# Design review: a minibinder against a DUF3823 protein

The target was a DUF3823 domain-containing protein from Bacteroidota.

Target sequence: MKAIYLGLLAGSLLLGGCAKDNFEPPTSTITGRVVYENQPVGVRTNGVQLELWQPGYQLYTKIPVYVAQDGSFAATVFDGDYKLVRLRGNGPWVDNTDTIQVQVRGAVQVDVPVQPYFVIRNPAIQRNGTNLTASCTVNQVATGRAIERATLYVGTTQYVDATNNAGAVNLSGTALADLTKSLAFSLALPASLSGRGYFYARIGVKTVGVAELIYTPVQKISI

Starting binder sequence: MSERRRRFREEFSGIPWYDAMVLSNIKNLLEKVGDDDPEDYLQTLKIVKKNYGKDSESLKKFIEFIEELDDPSLSIEEKVEAFKELKELLRELR

The two are predicted to dock like this:
Amino acid sequence: MKAIYLGLLAGSLLLGGCAKDNFEPPTSTITGRVVYENQPVGVRTNGVQLELWQPGYQLYTKIPVYVAQDGSFAATVFDGDYKLVRLRGNGPWVDNTDTIQVQVRGAVQVDVPVQPYFVIRNPAIQRNGTNLTASCTVNQVATGRAIERATLYVGTTQYVDATNNAGAVNLSGTALADLTKSLAFSLALPASLSGRGYFYARIGVKTVGVAELIYTPVQKISI
Amino acid sequence: MSERRRRFREEFSGIPWYDAMVLSNIKNLLEKVGDDDPEDYLQTLKIVKKNYGKDSESLKKFIEFIEELDDPSLSIEEKVEAFKELKELLRELR
């Protein structure tokens, strides 16, 4: 029933036809983290993508695996042998076309190493009344691209990043001329946060020519 | 059993395995939403709609299903309850 059932599928047939077959959904898992120095790399939720490939199938269909903002990812799959790859030109790290072989028998955890252009060290974010202050150090890890900006973001949901925020303050130009010095941010809290019990904040760093930023962990801040 | 639950099971039972893997990523994203953050549910839905709308017929149908839940005539409370039901349904597709 399995192959014939799949070979007859059209959109309308899928709507009504699957109740009695021995076809089972996948129940095995691939989980992991995108890491640098064995620490997860902060990104924009679903802005960064891995690809999962299963060799030996006639179609060679890729499956996108999106990375959560804490650097984690998960996929539910059948048991089997897979190749896991980083999408080129996507994350805030040097392109790496190496494949990671993943054998899935039930569950597997696999970390995906990357080399960011920049990393953010020792972030500190503190509220003082209606003002938010922050500091960090930015280290250049990989050469070849310049830093474009460092930004403190605030938002009303945990999804705080360059595309989703309620307010931001940038450092650029001469403020970034010497990355051996700590960066300092000051931001008046937007009125849209007034009357809330909390908000979220995050620091991000933009690399010239790279669309996605690297971020600190999101921090929930009481008001 | 609600009509939404019945429709979900009819639409999403027996889908191609690569679509099931993508829905697993959506489930993982929804699992990170706290019970006391209704705005997080709405933002999660916006992310899902933005990221997954063109990849396959199954995923197009899933996005249409989500769009019914993001109906502006629904209260925030109604949307939150619908999203919790969706999360339960995604778990059942294991």

All structures and binding outcomes here were computed, and none was tested by experiment.

## Trial 1

Binder asparagine 25, in helix 2, was mutated to phenylalanine. It had only grazed target Pro64, Ala74 and Ala75. The resulting complex was predicted to be looser than with the starting design, which remained the reference. The mutant could not be placed reliably, perhaps because the site lacked room for a rigid ring.

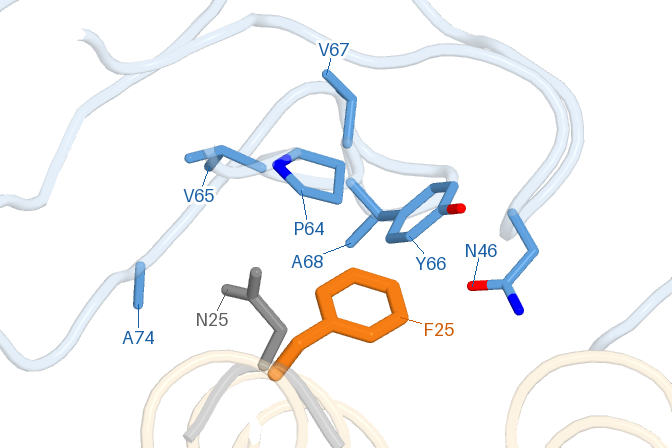
Asparagine 25 (gray) to phenylalanine (orange), with target residues including Pro64, Tyr66 and Ala74 in blue. The close-ups each come from a single predicted structure, whose polar contacts are dashed; the description keeps to bonds found in a majority of the models.

## Trial 2

Binder leucine 29 was mutated to glutamine, and arginine 94 to phenylalanine. Leu29, in helix 2, had brushed target Thr45, Asn46 and Tyr159, while the terminal Arg94 had skimmed target Pro25, Pro26 and Thr27. This form was predicted to grip the target more tightly and became the reference.

Gln29 hydrogen-bonded to target Asn46, and Phe94 rested against the prolines. The binder also gained packing on target Tyr57, Ala75 and Phe78 but lost a salt bridge to target Asp70. Pairing amides or laying an aromatic ring on prolines could each have helped; neither was tested alone.

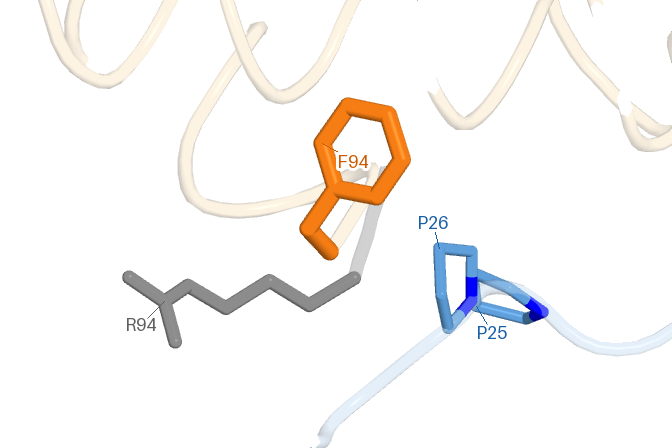
Arginine 94 to phenylalanine, with target Pro25 and Pro26.

## Trial 3

Binder aspartate 40, in helix 3, was mutated to lysine. It had packed against target Thr157 and Gln158, hydrogen-bonding to the latter's backbone and side chain. In the computed evaluation, the mutation hurt binding severely. No dependable bound arrangement emerged. A long, positive hydrogen-bond donor probably could not replace a short, negative acceptor.

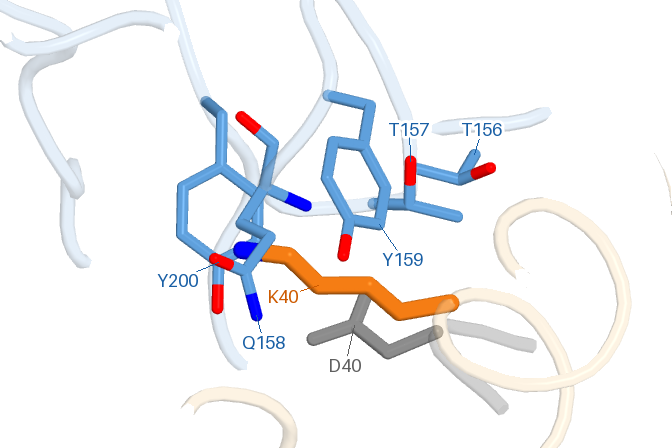
Aspartate 40 to lysine, overlaid on the reference pose, with target Thr157, Gln158 and Tyr159.

## Trial 4

In binder helix 3, aspartate 40 was mutated to glutamate, isoleucine 47 to methionine, and tyrosine 52 to phenylalanine. Asp40 had bonded to target Gln158, Ile47 had packed against target Thr45, Asn46 and Tyr159, and Tyr52 had met target Tyr66. The mutant was expected to bind far less avidly than the reference. Its placement was uncertain. These conservative changes suggested a surface sensitive to exact shape, although no single mutation could be blamed.

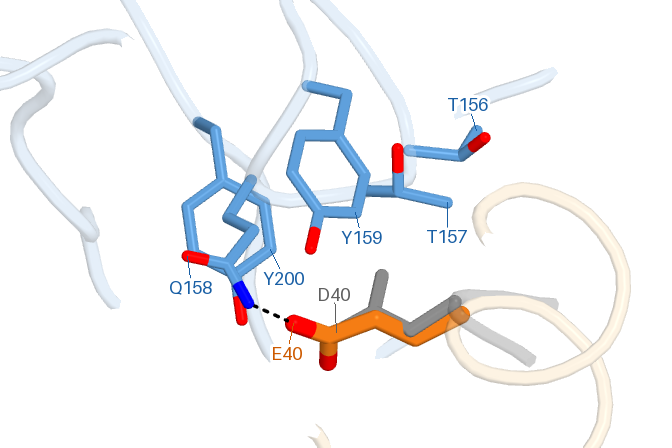
Aspartate 40 to glutamate, with target Thr157, Gln158 and Tyr159.

## Trial 5

Binder serine 58, in helix 4 and without lasting target contact, was mutated to methionine. The modelled complex was about as tight as with the reference, which was kept. Methionine also found no partner, probably lying outside the interface. A hydrogen bond from binder Gln43 to target Asn164 disappeared at no evident cost.

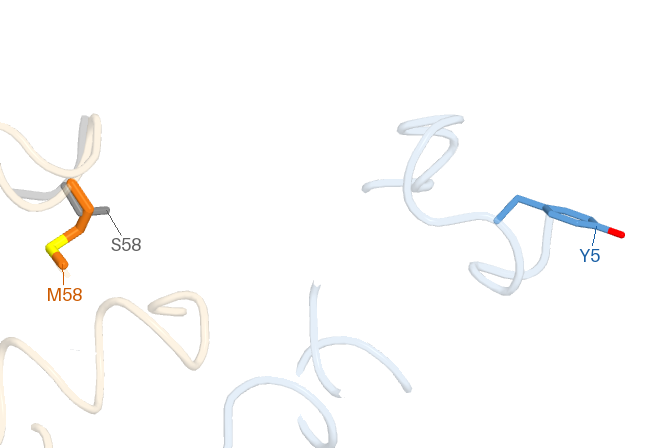
Serine 58 to methionine, with target Tyr5.

## Trial 6

Binder asparagine 25 was mutated to isoleucine, and threonine 44, in helix 3, to glutamine. Asn25 had packed against target Ala75 and bonded to the backbone of target Thr76; Thr44 had both packed against and hydrogen-bonded to target Tyr159. This form was predicted to grip about as tightly, so the reference stood.

The binder shifted, with Ile25 against target Ile63 and Ala75, and Gln44 only grazing target Thr45, Asn46 and Tyr159. Hydrogen bonds to target Asn46 and Asn164 were also lost. New nonpolar packing may have offset the missing polar contacts.

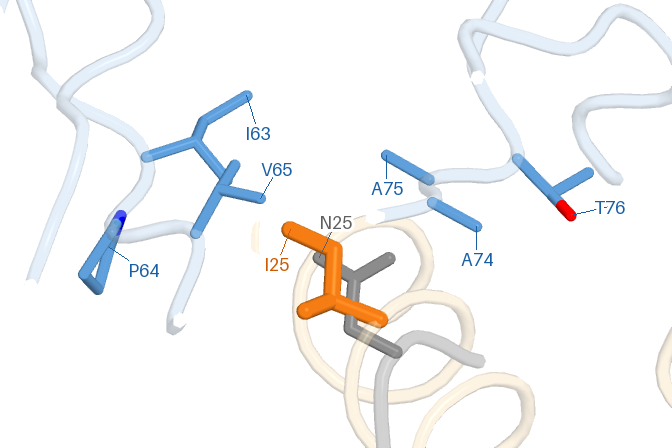
Asparagine 25 to isoleucine, with target Ile63, Ala75 and Thr76.

## Trial 7

Binder tyrosine 18 was mutated to glutamine, and aspartate 37 to leucine. Tyr18, in helix 2, had lain against target Thr61 and Ile63, while Asp37, in a loop, had brushed target Tyr198. When modelled, the pair hurt binding and was dropped.

Gln18 held no persistent contact, and Leu37 remained marginal. Binder Lys32 lost its hydrogen bond to target Ser72, and binder Thr44 its packing on target Tyr159. Those losses or a poorly buried leucine might have been responsible.

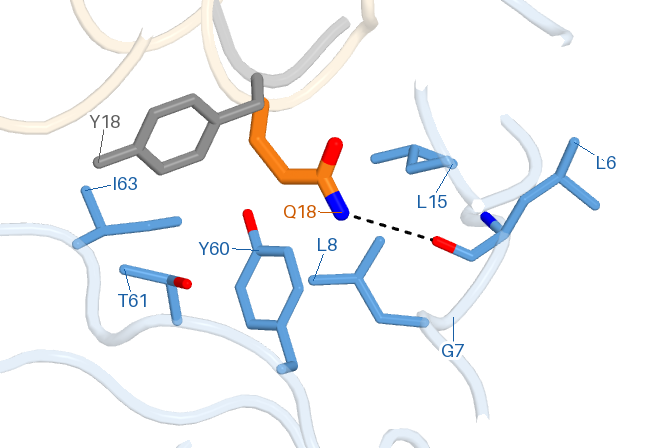
Tyrosine 18 to glutamine, with target Tyr60, Thr61 and Ile63.

## Trial 8

Binder tyrosine 52, which had rested against target Tyr66, was mutated to serine. The mutant was expected to bind much less avidly than the reference. No credible complex was obtained. Serine was probably too small to replace the ring-to-ring packing, despite retaining a hydroxyl.

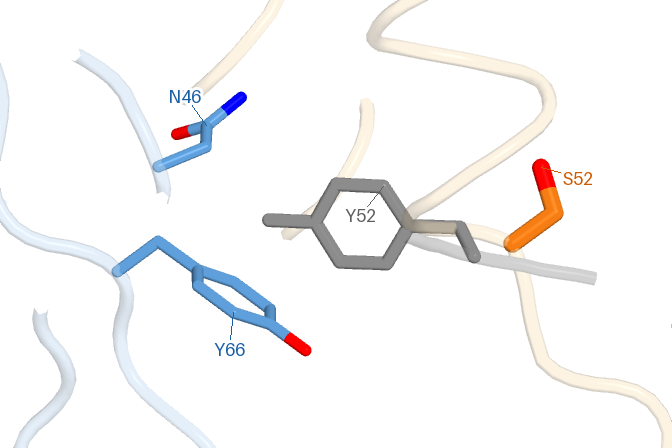
Tyrosine 52 to serine, with target Asn46 and Tyr66.

## Trial 9

Binder glutamate 10 was mutated to lysine, isoleucine 47 to valine, and phenylalanine 94 to alanine. Glu10, in helix 1, had lacked a steady partner; Ile47 had met target Thr45, Asn46 and Tyr159, and Phe94 target Pro25 and Pro26. The complex was predicted to be far looser than with the reference. Its geometry was unresolved. Trimming the hydrophobic side chains plausibly removed packing, though the charge reversal could also have contributed.

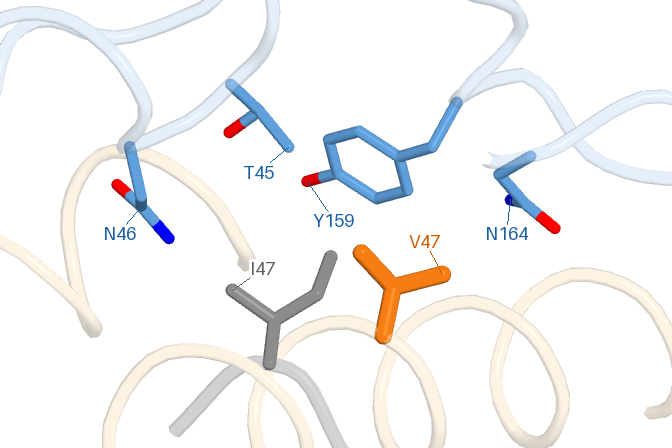
Isoleucine 47 to valine, with target Thr45, Asn46 and Tyr159.

## Trial 10

Binder glutamate 10 was mutated to glycine, and aspartate 37 to alanine. Only Asp37 had touched the target, lightly, at Tyr198. This form's predicted grip roughly matched that of the reference, which was retained. Neither replacement engaged the target, suggesting that both carboxylates were dispensable.

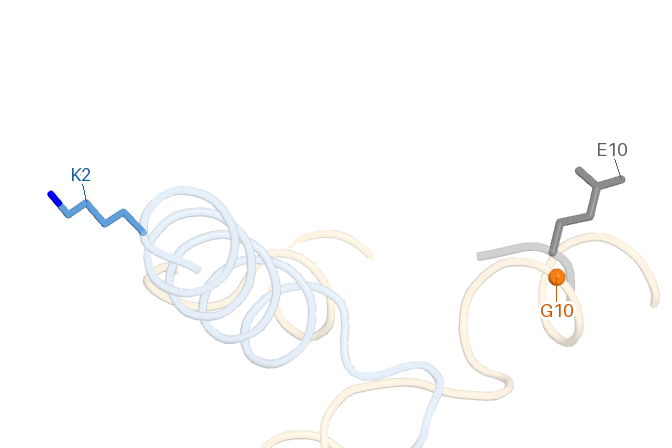
Glutamate 10 to glycine, with target Lys2.

## Trial 11

Binder isoleucine 15 was mutated to valine, glutamine 43 to valine, and threonine 44 to glutamine. Ile15, in a loop, had made no lasting contact. Gln43 and Thr44, in helix 3, had packed against target Tyr159 and hydrogen-bonded to target Asn164 and Tyr159, respectively. In the computed evaluation, the combination helped binding greatly and became the reference.

Val15 grazed target Phe23, while Val43, Gln44 and now binder Asp40 packed against target Tyr159. Gln44 also hydrogen-bonded to target Thr45 and Asn46, as binder Gln29 traded its bond to that asparagine for packing. Glutamine's reach and valine's nonpolar surface plausibly suited this mixed patch. Gln44 had formed no such bonds in trial 6, however, so any benefit seemed to depend on its surroundings.

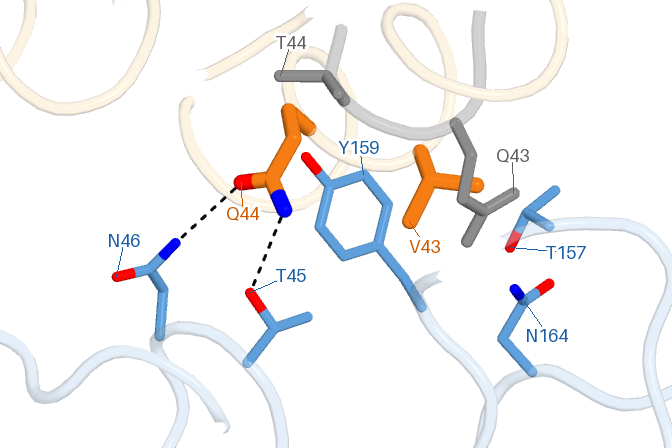
Glutamine 43 to valine and threonine 44 to glutamine, with target Thr45, Asn46, Tyr159 and Asn164.

## Trial 12

Binder tyrosine 18 was mutated to glutamine, this time alone. In the current reference, it had packed against target Ile63 and hydrogen-bonded to the backbone of target Lys62. The mutant was expected to bind more avidly and became the reference.

Gln18 kept the Ile63 packing, and binder Lys50 no longer sat near the similarly charged target Arg44. Reduced repulsion may have helped, since the local contacts did not explain the gain. The contrast with trial 7 could have reflected either Leu37 there or the mutations adopted since.

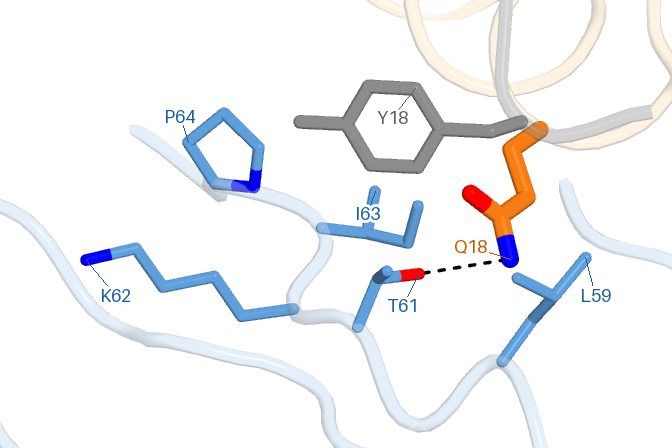
Tyrosine 18 to glutamine, with target Thr61, Lys62 and Ile63.

## Trial 13

Binder glutamine 29 was mutated to valine, aspartate 40 to lysine, and glutamine 44 to phenylalanine. Gln29 had leaned on target Asn46, Asp40 had bonded to target Gln158, and Gln44 to target Thr45 and Asn46. The predicted complex was much looser than with the reference. The binder found no reliable position. Lys40 might have sufficed, given trial 3, leaving the other mutations' effects unknown.

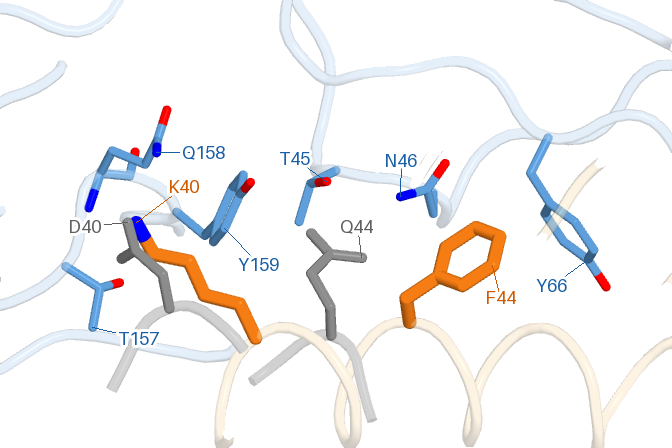
Aspartate 40 to lysine and glutamine 44 to phenylalanine, overlaid on the reference pose, with target Thr45, Asn46, Gln158 and Tyr159.

## Trial 14

Binder glycine 14 was mutated to arginine, glutamine 44 to phenylalanine, and phenylalanine 94 to arginine. Gly14, in a loop, had skimmed target Phe23, and Phe94 target Pro25 and Pro26; Gln44 had engaged target Thr45, Asn46 and Tyr159. This form was predicted to grip far less tightly than the reference.

Arg14 brushed target Asp21, and Arg94 lay against target Thr27. Phe44 still packed against target Tyr159 but could not supply glutamine's hydrogen bonds, a plausible cause that was never isolated.

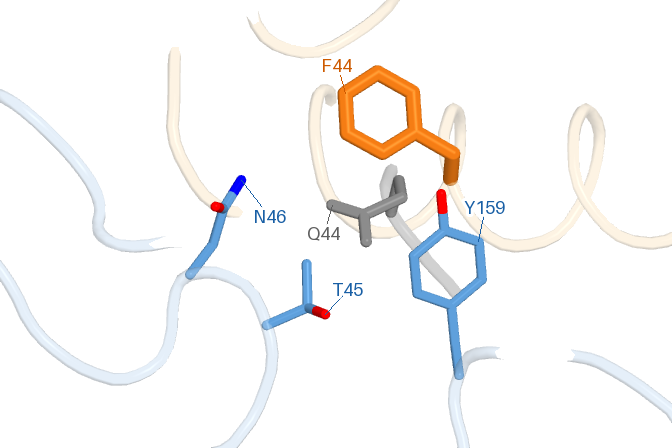
Glutamine 44 to phenylalanine, with target Thr45, Asn46 and Tyr159.

## Trial 15

Binder lysine 32 was mutated to leucine, aspartate 37 to glycine, and leucine 93 to glutamate. All had made faint contacts: Lys32 (helix 2) with target Ala68, Ser72 and Tyr159, Asp37 with target Tyr198, and Leu93 (helix 5) with target Pro25. When modelled, the combination hurt binding and was dropped.

The replacements touched the target weakly at most. Binder Asp40 lost its packing and backbone bond with target Gln158, and binder Gln44 its bond to target Asn46, suggesting that peripheral changes had disturbed central contacts.

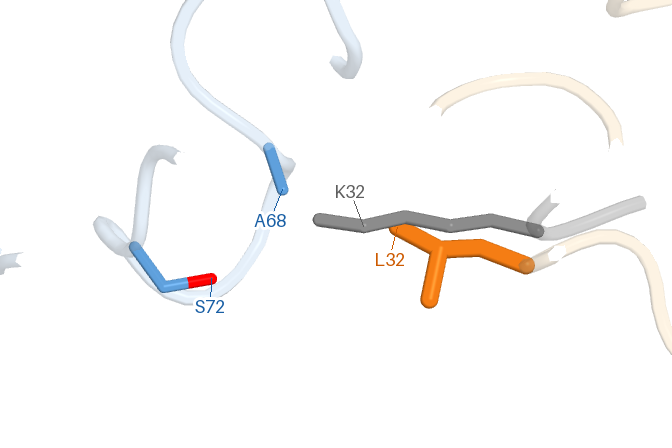
Lysine 32 to leucine, with target Ala68 and Ser72.

## Trial 16

Binder asparagine 28, in helix 2, was mutated to aspartate. It had hydrogen-bonded to target Thr76. The mutant was expected to bind less avidly than the reference. The bond survived, but binder Lys50 again approached target Arg44. That repulsion, or the cost of partly burying a carboxylate, may have accounted for the loss.

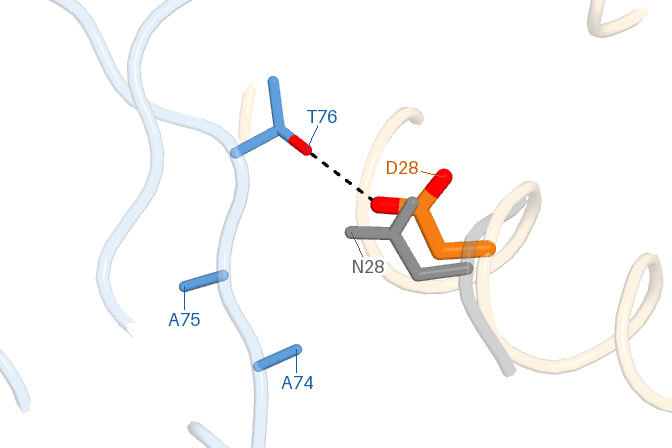
Asparagine 28 to aspartate, with target Ala74, Ala75 and Thr76.

## The resulting design

The best design came from trial 12 and was predicted to bind far better than the start. It carried Val15, Gln18, Gln29, Val43, Gln44 and Phe94.

Final binder sequence: MSERRRRFREEFSGVPWQDAMVLSNIKNQLEKVGDDDPEDYLVQLKIVKKNYGKDSESLKKFIEFIEELDDPSLSIEEKVEAFKELKELLRELF

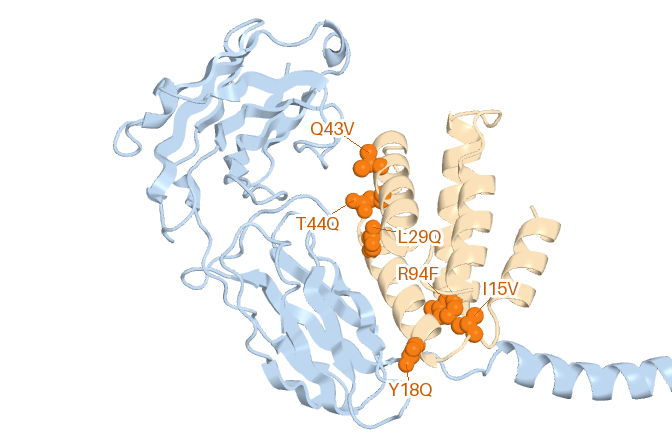
The final complex, with the target pale blue, the binder pale orange and the mutated side chains as orange spheres.

## What the target wanted

The predictions favored an interface carried by binder helices 2 and 3. On helix 3, they favored a short acceptor, Asp40, at target Gln158 and an aromatic Tyr52 against target Tyr66, both supported by single mutations. Combined mutations pointed to nonpolar Val43 on target Tyr159, a long amide, Gln44, reaching target Thr45 and Asn46, and retention of binder Ile47. Binder Glu39, never varied, formed a salt bridge with target Arg196.

On helix 2, they favored neutral amides: Gln18 at target Ile63, Asn25 and Asn28 at target Thr76, and Gln29 at target Asn46. Binder Trp17 and Met21, also unvaried, supplied hydrophobic packing on target Phe78.

They disfavored phenylalanine at binder position 25, aspartate at 28, lysine at 40, serine at 52 and, less certainly, phenylalanine at 44.